# Design review: a minibinder against thioredoxin-dependent peroxiredoxin

The target is a thioredoxin-dependent peroxiredoxin from Pseudomonadota.

Target sequence: MTDFVKKSPENEEIIHLPDIEIKTVFGDCNLRSYIGHNLVLFFYPRDNTPGCTAQANMFTKLHNQFLDLDTQVVGVSRDSLRSHNNFTEKFGLSINLVSDESEDLCKYFDVIKKKNMYGKTVYGIERSTFFYDRNGIMLKSWRKVVAEDNASEMLQFSRSIKNSLKGDLQ

Starting binder sequence: MSERAAEELEYLSRLYQQLRFFVHLSIREIREAARRGDRRAFERAVRRFEKMLERFAELFARAIERLAQQ

All structures and changes in binding described here are computed predictions, and none has been confirmed by measurement.

Design 1. Binding-wise, the Phe56Ala variant is predicted to be impaired. Phe56, on the binder's second helix, rests against Phe26 in a target loop, whereas alanine makes no lasting contact. Binder Leu15 picks up target Phe26, binder Phe22 reaches target Cys29, and binder Gln18 bonds to the backbone of target Ser94. These additions apparently cannot replace the large aromatic surface, so the starting sequence remains the baseline.

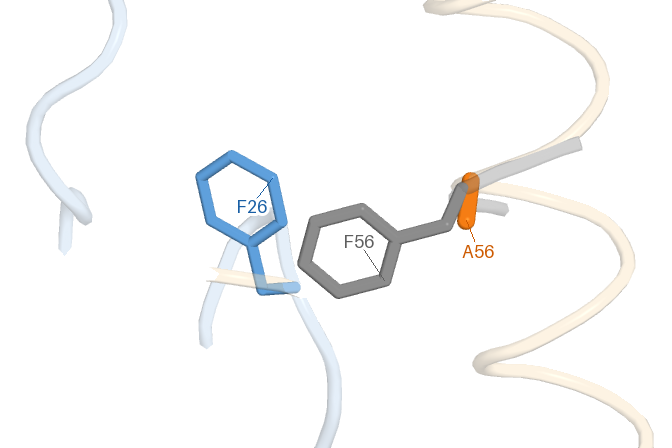
Phe56Ala beside target Phe26, with the old side chain in gray, the new one in orange and the target in blue. Only one of the repeated predictions is pictured each time, with dashes for its possible hydrogen bonds; the discussion ignores those that don't recur across predictions.

Design 2. Arg48His on the binder: predicted binding down versus the baseline. Arg48, on the second helix, forms a salt bridge with Glu21 on a target strand. Histidine is shorter and mostly uncharged, and it only grazes target Asp28. The missing charge pair is a plausible cause in this sequence, and Arg48 stays.

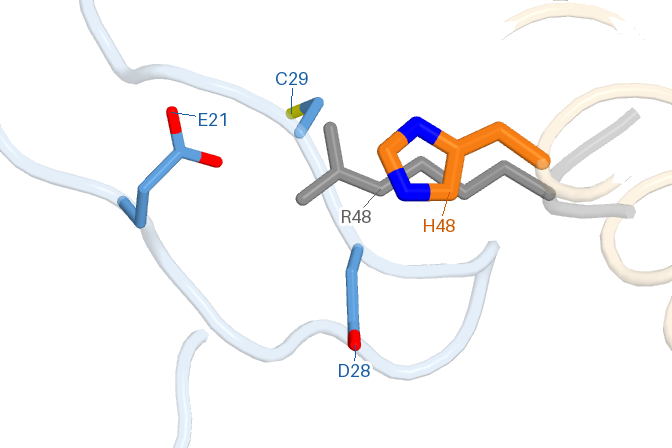
Arg48His with target Glu21, Asp28 and Cys29.

Design 3. The way I see it, Ser26His is a predicted gain for binding. Ser26, on the binder's first helix, has no consistent contact with the target. The longer histidine just reaches target Asp28, while neighboring binder Leu25 gains contact with target Cys29. A closer fit along this target strand may be the benefit, although such light contact with the histidine is a thin explanation. His26 is carried into the new baseline.

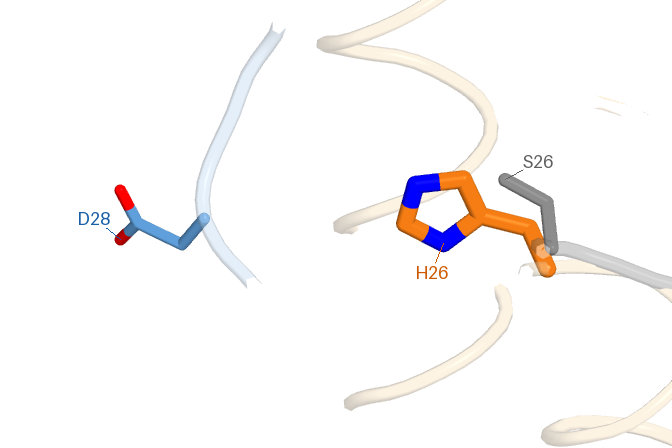
Ser26His with target Asp28.

Design 4. For binding, the Phe22Ile variant is predicted to be severely impaired. Phe22, on the binder's first helix, lies against target Phe26, while isoleucine only skims that ring and target Tyr34 and Asn96. Binder Leu25 trades target Cys29 for Tyr34, binder Gln18 moves its hydrogen bond from target Gln72 to the Ser94 backbone, and binder Leu59 gains target Glu89. Hydrophobicity alone seems insufficient here, probably because a branched side chain cannot reproduce the ring's broad face. Phe22 is retained.

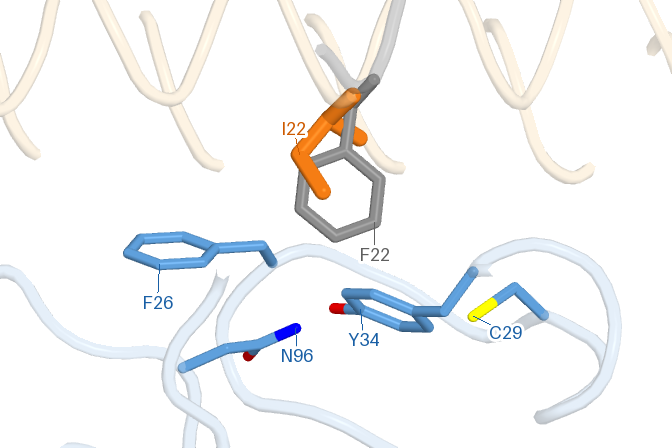
Phe22Ile with target Phe26, Cys29, Tyr34 and Asn96.

Design 5. Gln18Trp on the binder: predicted binding sharply down against the baseline. Gln18, on the first helix, fits against target Phe26 and His63 and hydrogen-bonds to target Gln72. Tryptophan keeps the first pair and extends to target Ser94 and Ile95, but gives up the bond. Binder Arg14 also loses its packing against target Asn64, and binder Leu25 leaves target Cys29. The bulky ring probably unsettles its neighbors as well as removing a polar partner. The substitution is dropped.

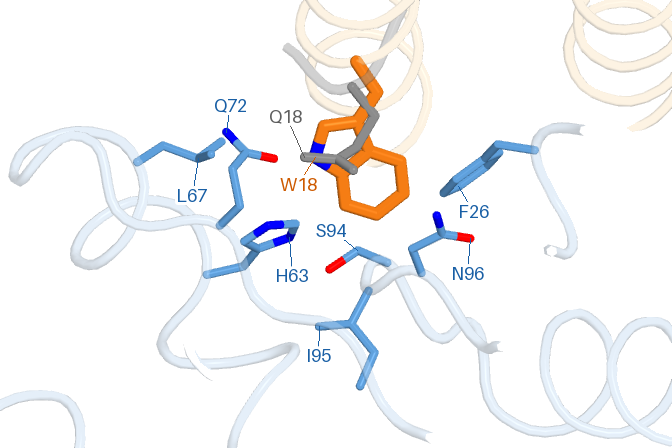
Gln18Trp with target Phe26, His63, Gln72, Ser94 and Ile95.

Design 6. As I read the prediction, Gln17Arg is a gain for binding. Gln17, on the binder's first helix, simply leans on Leu67 in a target helix. Arginine preserves that contact, hydrogen-bonds to both the side chain and backbone of target Asn64, and forms a salt bridge with target Asp68. Its long stem and charged tip appear well matched to a leucine flanked by polar and acidic residues. Arg17 joins His26 in the baseline.

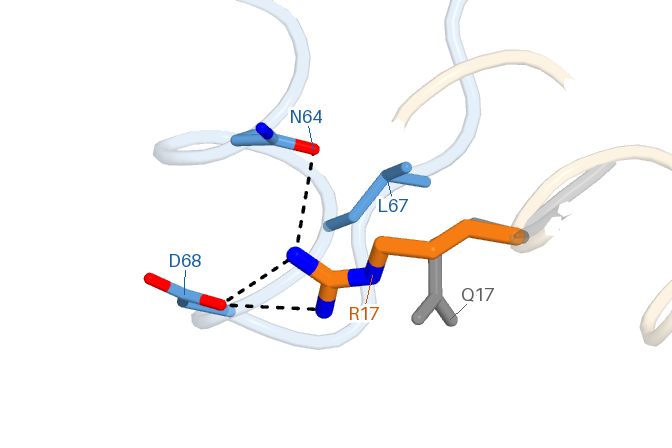
Gln17Arg with target Asn64, Leu67 and Asp68.

Design 7. In binding terms, the Arg14Leu variant is predicted to be essentially unchanged. Arg14, on the binder's first helix, lies across target His63, Asn64 and Ser94 and hydrogen-bonds to Ser94. Leucine covers the same residues without the bond. This suggests that occupying the patch matters more than supplying a charge or that particular hydrogen bond. With no clear advantage to leucine, the baseline keeps Arg14.

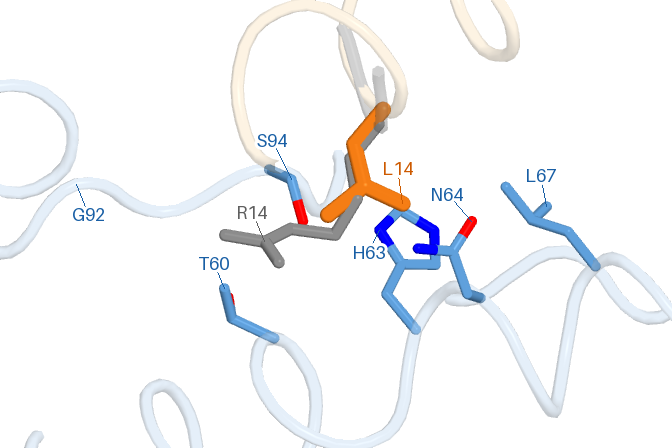
Arg14Leu with target His63, Asn64 and Ser94.

Design 8. Arg62Val on the binder: predicted binding flat relative to the baseline. Arg62, on the second helix, lies against target Glu89 and forms a salt bridge with it. Valine no longer engages the target, but binder Arg66, a turn further along, gains a hydrogen bond to the Glu89 backbone. Either that bond compensates or the salt bridge contributes little. Arg62 remains in place.

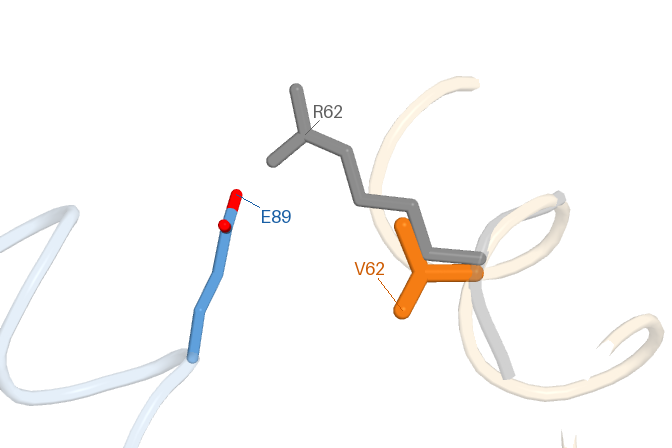
Arg62Val with target Glu89.

Design 9. To my eye, Arg17Tyr is a predicted loss for binding. Tyrosine still meets target Leu67, but arginine's hydrogen bonds to target Asn64 and salt bridge with target Asp68 disappear. Next door, binder Gln18 switches its hydrogen bond from target Gln72 to the Ser94 backbone. A rigid, neutral ring seems a poor stand-in for a flexible, positive side chain at this helix, and Arg17 is kept.

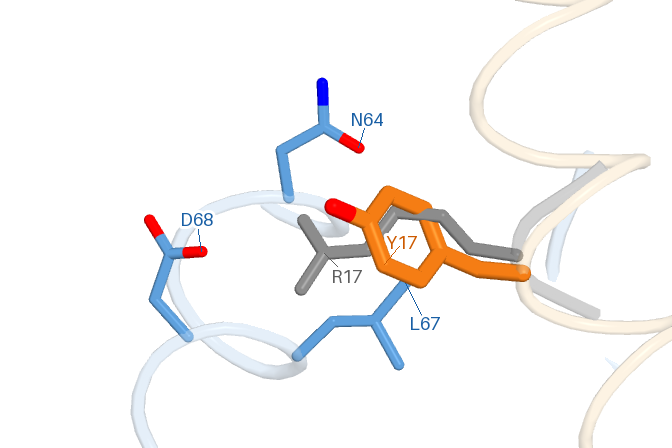
Arg17Tyr with target Asn64, Leu67 and Asp68.

Design 10. Binding-wise, the Arg17Val variant is expected to be impaired. Valine also touches target Leu67 while forfeiting the links to target Asn64 and Asp68, and binder Gln18 again loses its bond to target Gln72. Glutamine, tyrosine and valine all reach the leucine, yet each fares worse than arginine. The advantage at position 17 therefore probably comes from arginine's polar interactions. The baseline is unchanged.

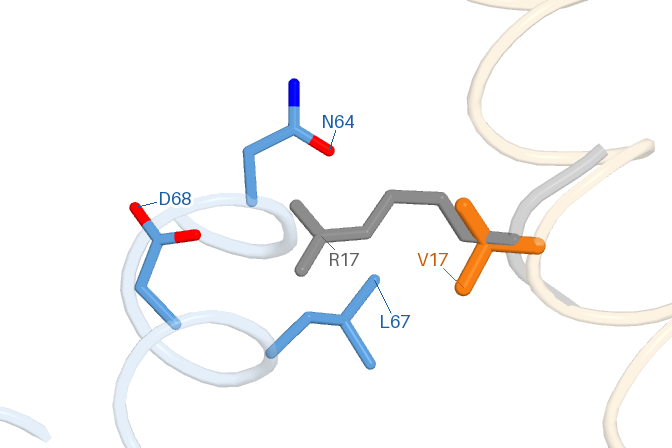
Arg17Val with target Asn64, Leu67 and Asp68.

Design 11. Arg55Leu on the binder: computed binding level with the baseline. Arg55, on the second helix, hydrogen-bonds to the backbone of target Val25 and to target Asn85, against which it also rests. Leucine gives up those interactions and settles against target Phe26. Nonpolar contact with the ring appears to be a fair exchange for the polar links, so this position has more than one workable chemistry. Arg55 stays.

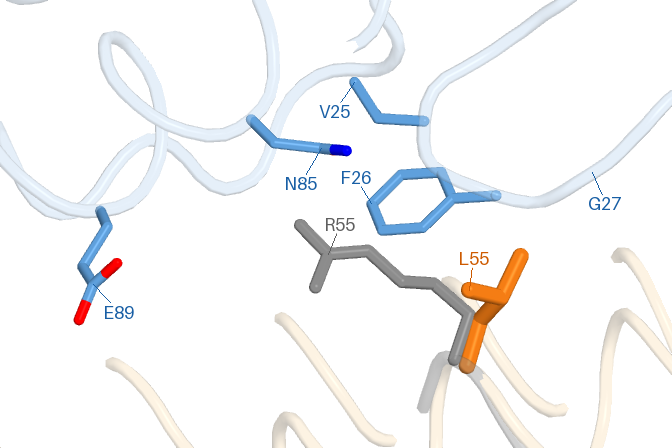
Arg55Leu with target Val25, Phe26 and Asn85.

Design 12. The way I see it, Gln18Phe is a large predicted loss for binding. Phenylalanine keeps glutamine's contacts with target Phe26 and His63 and adds target Ile95 and Asn96, while binder Arg55 gains contact with Phe26. It cannot, however, hydrogen-bond to target Gln72. As with tryptophan, a wider footprint accompanies a much poorer result, suggesting that the site needs a slim polar side chain. Without a small nonpolar variant, the costs of bulk and lost bonding cannot be separated. Gln18 is retained.

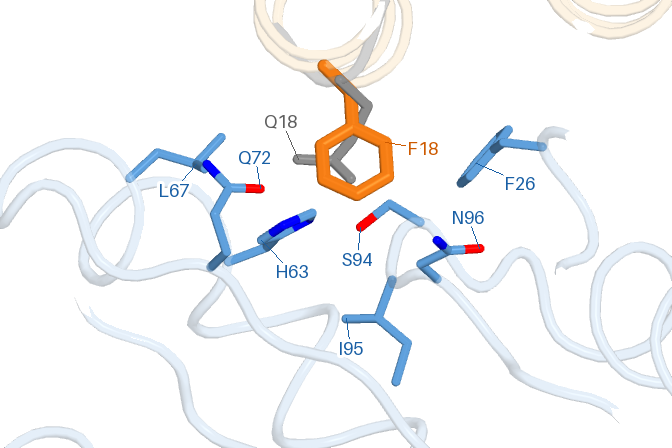
Gln18Phe with target Phe26, His63, Gln72, Ile95 and Asn96.

Design 13. For binding, the Met52Phe variant is predicted to be impaired. Met52, on the binder's second helix, only brushes target Phe26, and phenylalanine makes fuller contact with it. At the same time, binder Gln18 exchanges its hydrogen bond to target Gln72 for one to the Ser94 backbone. An extra rigid ring may crowd an already well-surrounded Phe26 and displace the glutamine. The baseline keeps the more flexible methionine.

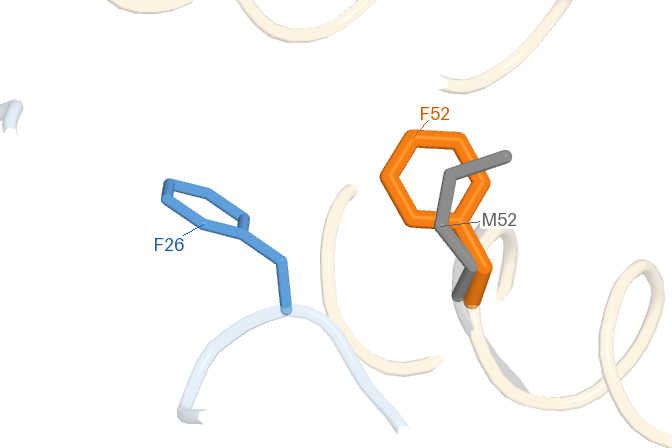
Met52Phe with target Phe26.

Design 14. Glu29Lys on the binder: predicted binding about even with the baseline. Glu29, on the first helix, hydrogen-bonds to target Ser33, which lysine only grazes. Since both the bond and the negative charge can go without a clear effect, neither seems to contribute much. The substitution is not carried forward.

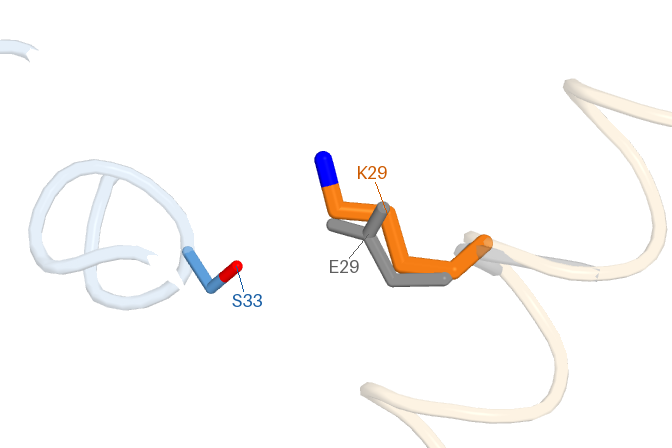
Glu29Lys with target Ser33.

Design 15. As I read the prediction, Arg62Lys is a non-event for binding. Lysine maintains the salt bridge with target Glu89 but lacks arginine's additional packing against it. Keeping the positive charge makes this a conservative change, although valine's similar result suggests that the charge is itself dispensable here. Arg62 stays in the baseline.

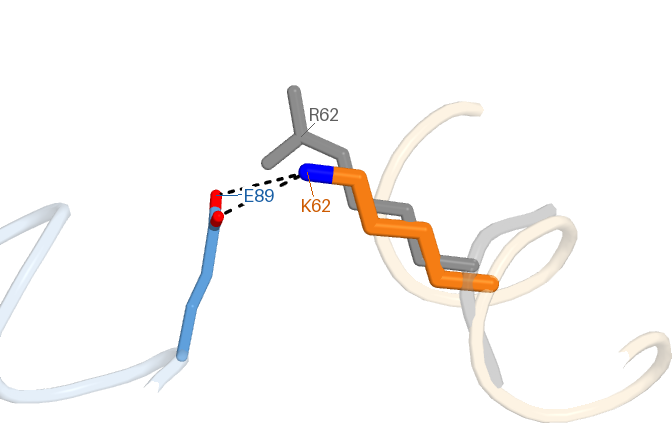
Arg62Lys with target Glu89.

Design 16. In binding terms, the Arg48His variant of the current baseline is predicted to be unchanged. Arg48 now rests against target Asp28 as well as pairing with target Glu21. Histidine loses the salt bridge but holds the Asp28 contact, which was only faint in design 2, where the same substitution was unfavorable. That firmer contact may cushion the loss. The binder has since acquired His26 and Arg17, and this comparison cannot assign the difference to either. Arg48 is kept.

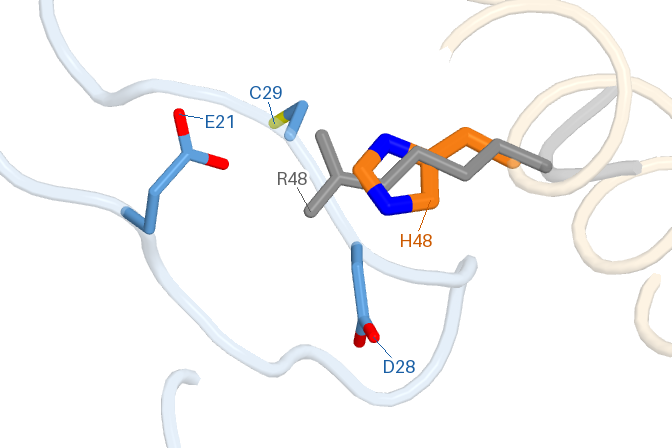
Arg48His with target Glu21, Asp28 and Cys29.

Design 17. Arg14Thr on the binder: expected binding flat versus the baseline. Threonine stays against target His63, Asn64 and Ser94, hydrogen-bonding to Asn64 where arginine bonded to Ser94. Binder Gln18 loses its contact with target Phe26, without an evident overall cost. Together with leucine, this result suggests that position 14 accepts varied sizes and polarities that cover the same patch. The baseline retains Arg14.

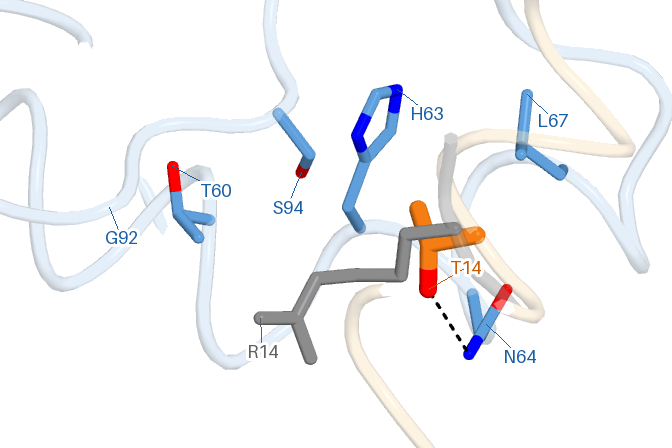
Arg14Thr with target His63, Asn64 and Ser94.

Design 18. To my eye, Leu59Arg is a predicted non-event for binding. Leu59, on the binder's second helix, sits against target Phe26. Arginine instead turns toward a target helix, hydrogen-bonding to Asn85, touching Thr88 and forming a salt bridge with Glu89. Binder Arg55 gives up its bonds to target Val25 and Asn85 and moves against Phe26, while binder Gln18 leaves that ring. Positions 55 and 59 partly exchange roles, which may explain why the new interactions bring no net benefit. Leu59 stays.

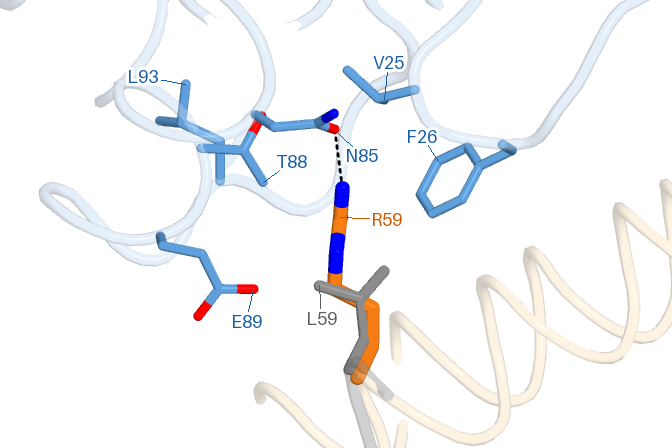
Leu59Arg with target Phe26, Asn85, Thr88 and Glu89.

The best design overall is design 6, which carries Ser26His and Gln17Arg. It is predicted to bind far better than the starting sequence, and its interface is modelled with confidence.

Final binder sequence: MSERAAEELEYLSRLYRQLRFFVHLHIREIREAARRGDRRAFERAVRRFEKMLERFAELFARAIERLAQQ

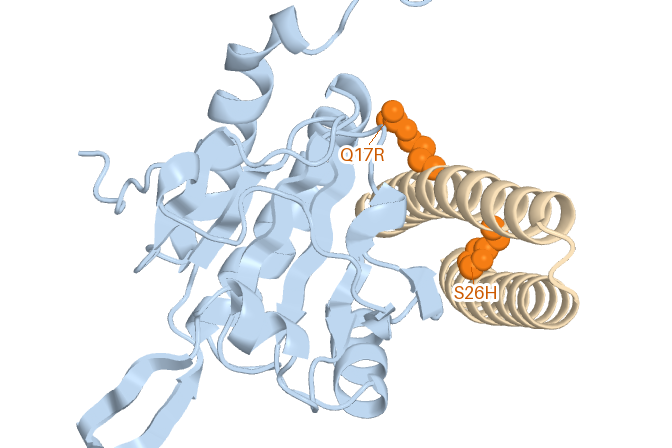
The whole final complex, with the target in pale blue, the binder in pale orange and the side chains that differ from the start as orange spheres.

For this target, the predictions favor a binder that closely surrounds target Phe26, with phenylalanine at binder positions 22 and 56 and a slim, polar glutamine at 18 that can reach target Gln72. They favor arginine at binder position 17, spanning target Asn64, Leu67 and Asp68, and histidine over serine at binder position 26, near target Asp28. Binder Tyr11 against the target's Gly92–Ser94 loop, Phe21 against target Tyr34, His37 and Gln72, and Leu25 and Arg28 near target Ser33 also form part of the modelled interface, though none was substituted.

The predictions leave room at binder positions 14, 29, 55, 59 and 62, where the individual substitutions tried make little difference. Arginine is the safer choice at 48, since histidine matches it in only one background. They disfavor replacing Phe22 with isoleucine or Phe56 with alanine, putting aromatic rings at 18 or 52, and giving up the long, positive side chain at 17. Around target Phe26, a good fit that leaves binder Gln18 its polar partner appears to matter more than added hydrophobic bulk.